Target, a DUF4269 domain-containing protein from Paenibacillaceae: MIDEWKNIEYLKSGTPTQMEVYQLLKKHKLLELLQDYSPILVGTVPIGVHIQSSDLDIICEVRNFEKFEKAVKAHFKHLADFSFIRRVVEGIERVKINFTIEGWPIEIFGQNKPTHEQNGFIHMIIEDRMLKLFGKQFKEQIIKLKREGLKTEPAFANLLQLEGDPYLTLLEMSNWTDEELKNNYRI

Starting nanobody: EVQLLESGGGLVQPGGSLRLSCAASGRTFNIYRMAWFRQAPGKERELVSEILYDGKTNYADSVKGRFTISRDNSKNTLYLQMNSLKPEDTAVYYCNAIEYTRTARDIYWGQGTLVTVSS

Modelled complex:
Amino acid sequence: MIDEWKNIEYLKSGTPTQMEVYQLLKKHKLLELLQDYSPILVGTVPIGVHIQSSDLDIICEVRNFEKFEKAVKAHFKHLADFSFIRRVVEGIERVKINFTIEGWPIEIFGQNKPTHEQNGFIHMIIEDRMLKLFGKQFKEQIIKLKREGLKTEPAFANLLQLEGDPYLTLLEMSNWTDEELKNNYRI
Amino acid sequence: EVQLLESGGGLVQPGGSLRLSCAASGRTFNIYRMAWFRQAPGKERELVSEILYDGKTNYADSVKGRFTISRDNSKNTLYLQMNSLKPEDTAVYYCNAIEYTRTARDIYWGQGTLVTVSS
Repeated sequence: MIDEWKNIEYLKSGTPTQMEVYQLLKKHKLLELLQDYSPILVGTVPIGVHIQSSDLDIICEVRNFEKFEKAVKAHFKHLADFSFIRRVVEGIERVKINFTIEGWPIEIFGQNKPTHEQNGFIHMIIEDRMLKLFGKQFKEQIIKLKREGLKTEPAFANLLQLEGDPYLTLLEMSNWTDEELKNNYRI
Repeated sequence: EVQLLESGGGLVQPGGSLRLSCAASGRTFNIYRMAWFRQAPGKERELVSEILYDGKTNYADSVKGRFTISRDNSKNTLYLQMNSLKPEDTAVYYCNAIEYTRTARDIYWGQGTLVTVSS
């Protein structure tokens, strides 16, 4: 299932919030405008652990940051709260764009890596696997922790009692089998 | 963008005290972890103390009982109270913060403040 997350059609059969996001993205052509950059919607809305304060995250593969900056500004600079920030973090160049559409905060994240290999995708996939594997009570506890103020990855790490940096530990766990995940989890 | 600015370093005699401050500016202070690191000449940068999102604190064994980390969210400021200072505490002290976004882990470092403990 290499491309099941690349289109957003799955949102249409989901929660009312997921349908709202589908209609928003189609109305404003966000993914179409980013089509040259292999865009993927990631984060909590696709996997159903969003809360009222959740935003929308889109990841992109960016090879020419100057060209990407010009394209993104041409498409989105007029939108509310627009910002464009380019940084190097741990030796990796990346860019973040933020703006607001119809009350939804949106972040576009770009780096020079295929989008299915980016951390935002990998986190979403391992988080989705655990939600499906561990069931309704696990999901409800994740949402509870997020409403109490935790970000998503720290919420998973808290509930699973993981040691170390949750961001890095969840990436490592993405390589585990379902049996390894089950053996390492107790609530 | 978040910027971290340390202050409070200086020269102090063994047994003395210093209080380091790290002011965060730029955006909302929604940080998973803040920490103090230090680096003595010729040594690797090492964790001194950290404070997590839930208020839990951890300390390096070499500073337990002498150093206290705290944060004041109303001022977006991290503190390190250093008591009973020893010559081996001499180092540049760095403020560090980890903020998670949905797509990335953002890491911020201050420029450092020098602490010298000598008679």

The site spans a set of strands and the neighboring loops and helices. The binder's CDR3 lies across the strands, meeting the target's basic Arg87, Arg94 and Lys96, acidic Asp57 and Glu107, and aromatic Phe109. CDR1 and CDR2 reach toward the target's Pro166 and Leu150. Numbering is sequential along each chain, without an antibody scheme. All structures and binding effects here are computed, and none has been tested experimentally.

The first trial is Arg105→Leu + Tyr108→Leu, which I'd call a loser for predicted binding. In the starting CDR3, Arg105 forms a salt bridge with the target's Glu90, and Tyr108 rests against the target's Arg87. Leucine offers neither a charge nor a flat ring, but the variant has no reliable pose to show which loss matters.

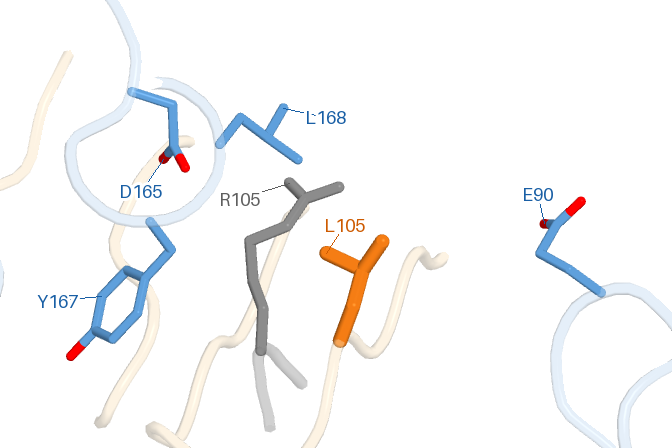
Arg105→Leu near the target's Glu90 and Asp165, with the old side chain gray, the new one orange and target residues blue. Each close-up shows one of several predicted models, with close polar atoms joined by dashes; the discussion ignores those that don't recur across predictions.

What Arg102→Met + Arg105→Val produces is essentially unaltered predicted binding. Met102 keeps the arginine's packing against the target's Gly43 and Asp57, adds Val42 and His123, and forms a backbone hydrogen bond with Gly120. Val105 gives up the Glu90 bridge, and binder Tyr32, Tyr100 and Thr103 each lose contact, so gains and losses may cancel. The starting design stays.

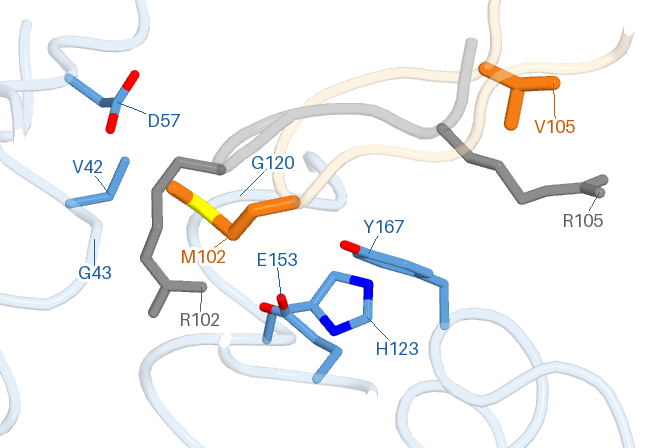
Arg102→Met + Arg105→Val, with the target's Val42, Gly43, Asp57, Gly120 and His123.

Next is Asp106→Gly, a variant predicted to bind far more weakly. This CDR3 aspartate forms salt bridges with the target's Arg87, Arg94 and Lys96. Glycine removes the charge and may loosen the loop, and no dependable pose emerges. Since the substitution is made alone, it suggests that Asp106 anchors the interface.

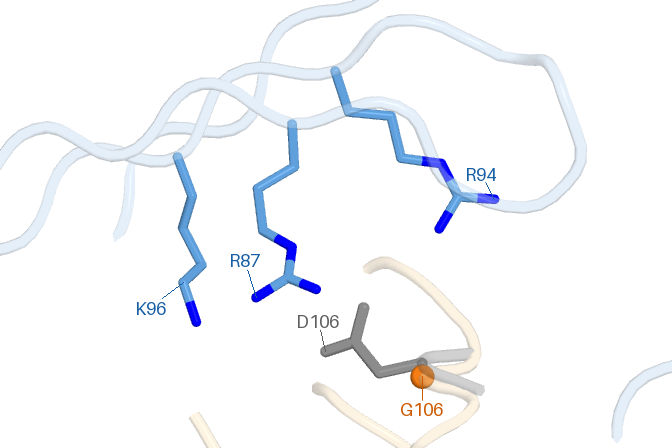
Asp106→Gly beside the target's Arg87, Arg94 and Lys96.

I'd rate Thr103→Ala + Asp106→Asn a loss in predicted affinity. Binder Thr103 packs against the target's Asp57, Ile59 and Phe109 and hydrogen-bonds to Glu107. Alanine lacks its hydroxyl, while asparagine keeps the shape of Asp106 without the charge. Either could contribute, and the pose is too uncertain to say.

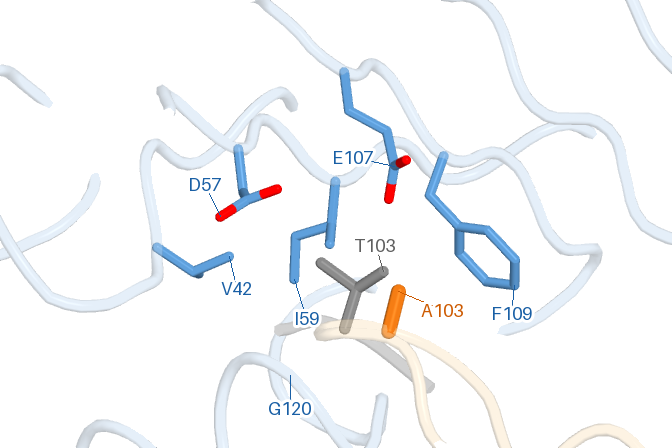
Thr103→Ala with the target's Asp57, Ile59, Glu107 and Phe109.

Tyr32→Leu + Tyr100→Lys produces tighter modeled binding. In CDR1, Leu32 extends the tyrosine's contact with the target's Pro166 to Asp165 and Tyr167. In CDR3, Lys100 retains packing against Asp165 and Tyr167, turns a hydrogen bond with Asp165 into a salt bridge, and adds a backbone hydrogen bond to Tyr167. Charge pairing plausibly helps offset the contacts binder Thr103 loses, though the substitutions are not separated. Both enter the best design so far.

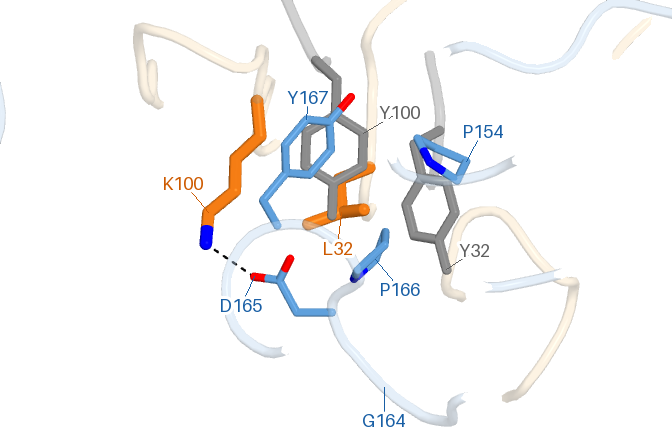
Tyr32→Leu + Tyr100→Lys with the target's Asp165, Pro166 and Tyr167.

All told, the Asn30→Leu + Thr101→Ile variant is predicted to bind much more weakly. Asn30 in CDR1 only grazes the target's Lys151, as Thr101 in CDR3 does the target's Tyr167. Such light contacts do not explain the drop, and no reliable pose is found.

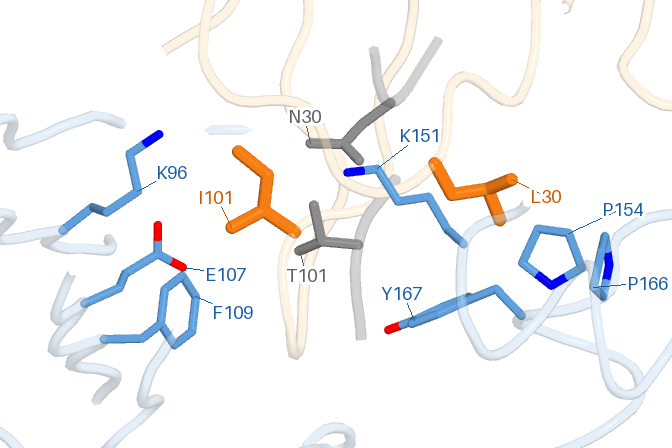
Asn30→Leu + Thr101→Ile with the target's Lys96, Lys151 and Tyr167.

I'd count Ile107→Tyr as a setback for predicted binding. The CDR3 isoleucine packs against the target's Glu90, whereas tyrosine hydrogen-bonds to it and packs against Val89. Elsewhere, binder Leu32 loses touch with the target's Asp165. The local contacts look reasonable and do not account for the result.

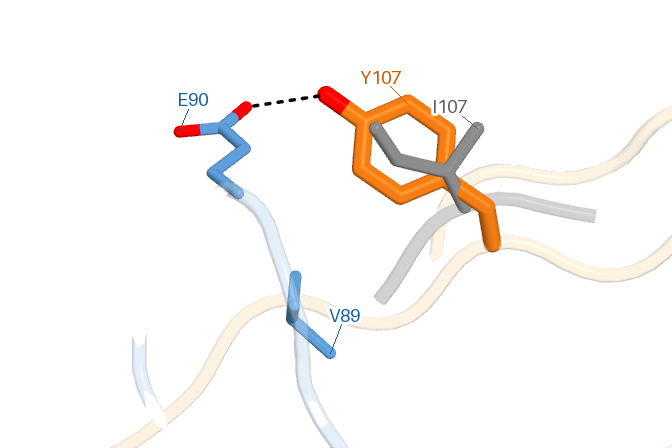
Ile107→Tyr beside the target's Val89 and Glu90.

What Ile107→Gln produces is far weaker predicted binding. Glutamine could in principle hydrogen-bond to the target's Glu90, but the model settles on no trustworthy pose. A flexible polar chain may be a poor replacement for the isoleucine's nonpolar surface.

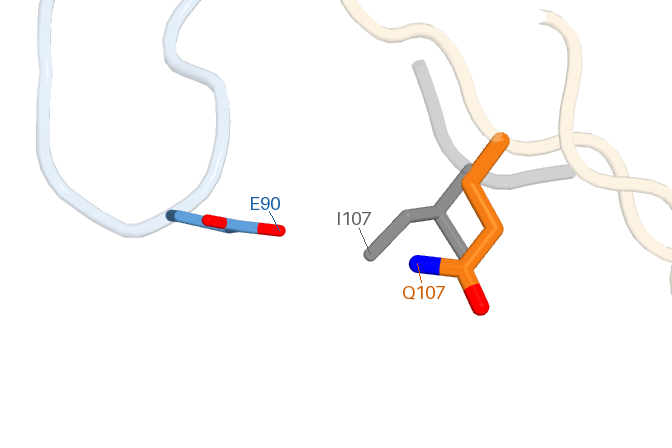
Ile107→Gln beside the target's Glu90.

The Phe29→Leu + Ala104→Val variant is expected to bind much more weakly. In the best design so far, CDR1's Phe29 lies against the target's Lys151, and CDR3's Ala104 against the target's Phe109. Both replacements remain hydrophobic, and without a credible pose the cause is unresolved.

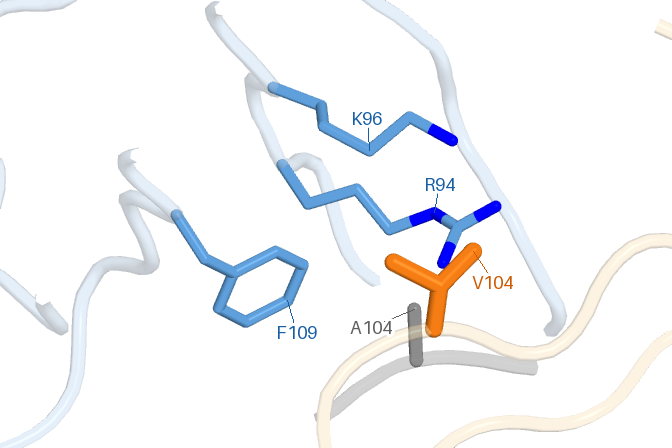
Ala104→Val with the target's Arg94, Lys96 and Phe109.

I'd call Thr101→Arg + Arg105→Ser about neutral for predicted binding. Arg101 gains a salt bridge with the target's Glu107 but sits near the like-charged Lys96. Ser105 trades the Glu90 bridge for a backbone hydrogen bond to the target's Arg94, and binder Leu32 and Tyr53 lose some packing. These effects appear to balance, and neither substitution is kept.

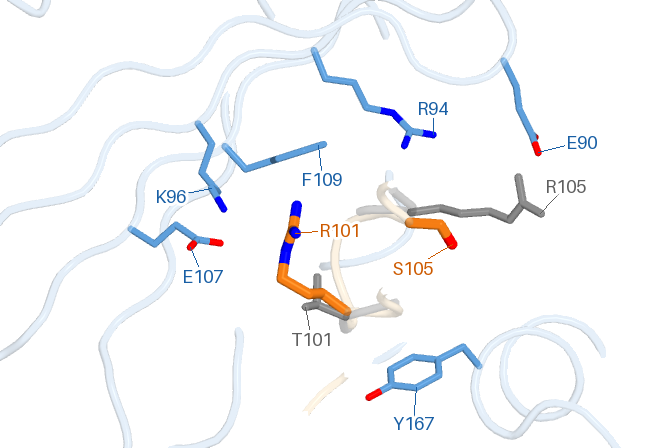
Thr101→Arg + Arg105→Ser with the target's Glu90, Arg94, Lys96 and Glu107.

Phe29→Asp yields tighter predicted binding. Like phenylalanine, aspartate packs against the target's Lys151, but it also forms a salt bridge with it. Binder Lys56 in CDR2 gains a bridge to the target's Glu163 as well. The lysine of the target seems to prefer an opposite charge to a ring, and Asp29 is carried forward.

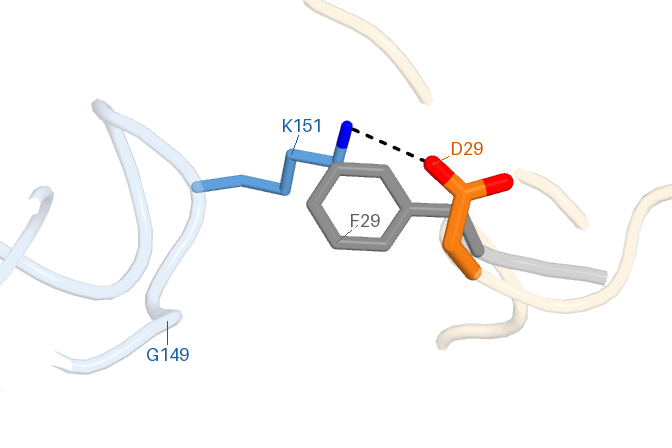
Phe29→Asp beside the target's Gly149 and Lys151.

All told, the Tyr53→Arg + Asp106→Lys variant binds far more weakly in the model. CDR2's Tyr53 had packed against the target's Pro154 and Pro166, while Asp106 had engaged the basic cluster. The binder now adopts a different pose, in which neither new residue holds a lasting contact. Repulsion of Lys106 by the cluster is a likely contributor.

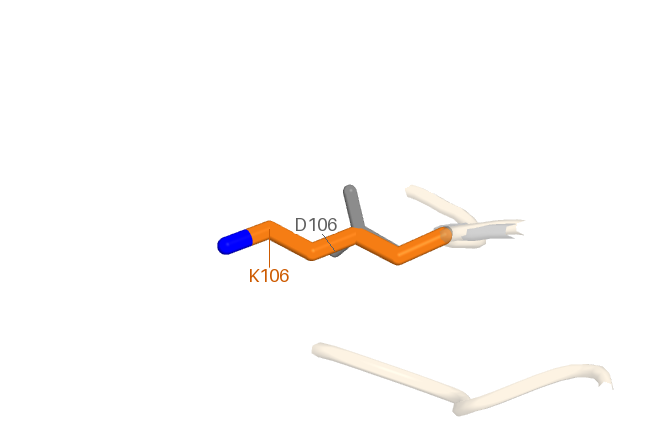
Asp106→Lys, with the earlier binder superimposed on the variant's pose.

I'd judge Lys56→Leu + Asp106→Gly a heavy loss for predicted binding. The pair removes the charges that meet the target's Glu163 and its basic cluster, and no convincing pose remains. Asp106→Gly was very costly alone, so little can be concluded about Leu56.

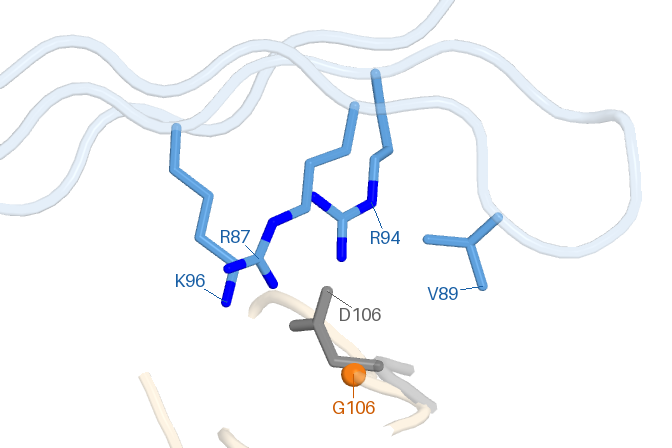
Asp106→Gly with the target's Arg87, Val89, Arg94 and Lys96, the variant superimposed on the earlier pose.

What Asp29→Val + Arg105→Asp produces is weaker predicted binding. Val29 no longer holds the target's Lys151. Asp105 exchanges the Glu90 bridge for a backbone hydrogen bond to the target's Arg94, much as serine did. Losing the Lys151 pairing is a plausible cause, although an acid near Glu90 may also cost something.

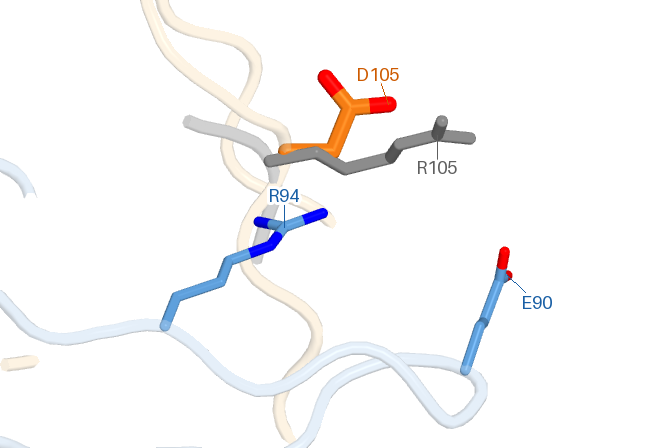
Arg105→Asp with the target's Glu90 and Arg94.

The Lys56→Arg + Ala104→His variant is predicted to bind about as well as the best design so far. Arg56 loses the bridge to the target's Glu163 and merely brushes Gly164, while His104 packs against Phe109 as alanine did. Binder position 104 can apparently accommodate a larger side chain, so bulk alone is unlikely to explain the earlier valine result. Neither substitution is adopted.

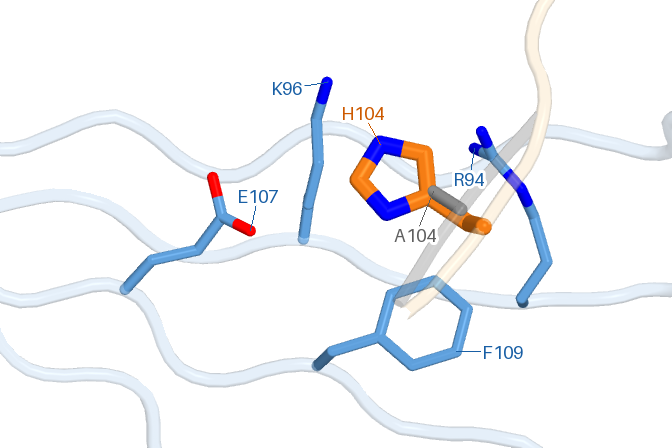
Ala104→His with the target's Arg94, Lys96, Glu107 and Phe109.

I'd call Leu32→Tyr + Ile107→Tyr a winner for predicted binding. The restored Tyr32 packs against the target's Pro166 and Tyr167, giving up Asp165. Tyr107 keeps the isoleucine's packing against the target's Val89 and Glu90 and adds a hydrogen bond to Glu90. Binder Arg27 gains a salt bridge with the target's Asp55, while Lys56 loses its own. Tyr107 was unfavorable in a design carrying Leu32 and Phe29, so its value appears to depend on the rest of the binder. Both substitutions are kept.

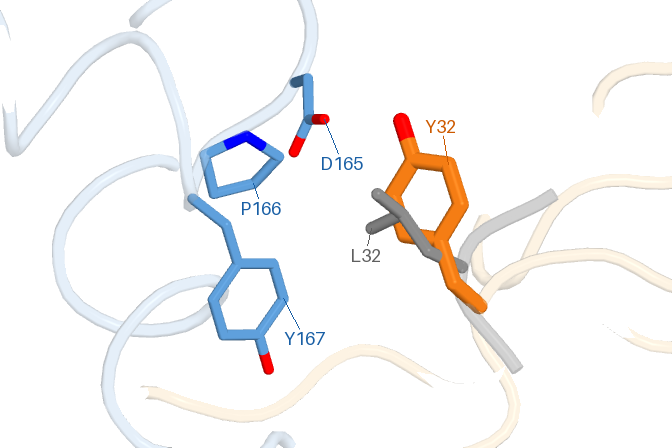
Leu32→Tyr with the target's Asp165, Pro166 and Tyr167.

This design is the best overall, with a confidently modeled interface and far stronger predicted binding than the start. It differs from the start by Phe29→Asp + Tyr100→Lys + Ile107→Tyr.

Final nanobody: EVQLLESGGGLVQPGGSLRLSCAASGRTDNIYRMAWFRQAPGKERELVSEILYDGKTNYADSVKGRFTISRDNSKNTLYLQMNSLKPEDTAVYYCNAIEKTRTARDYYWGQGTLVTVSS

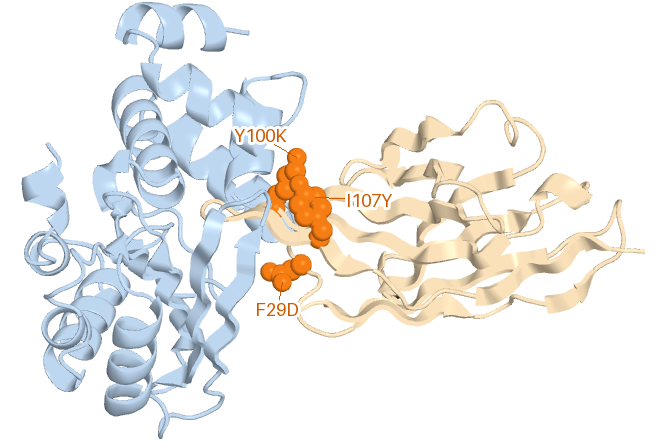
The final complex, with the target pale blue, the binder pale orange and the side chains that differ from the start as orange spheres.

The predictions favor a binder that matches this target's charges patch by patch. The clearest need is Asp106 against the target's Arg87, Arg94 and Lys96, since every variant with a neutral or positive residue there fares worse. They also favor an acid at binder position 29 for the target's Lys151 and, less directly shown, a lysine at 100 for its Asp165.

Around these pairs, the favored design places binder Tyr32 and Tyr53 on the target's proline-bearing helices, Tyr108 on its Arg87, and Thr103 and Ala104 on its Phe109. Binder position 107 suits isoleucine or, in the right setting, tyrosine, while glutamine is best avoided. The salt bridges from binder positions 56 and 105 seem dispensable. The predictions give no support to simply adding aliphatic side chains, even at lightly engaged positions such as 30 and 101.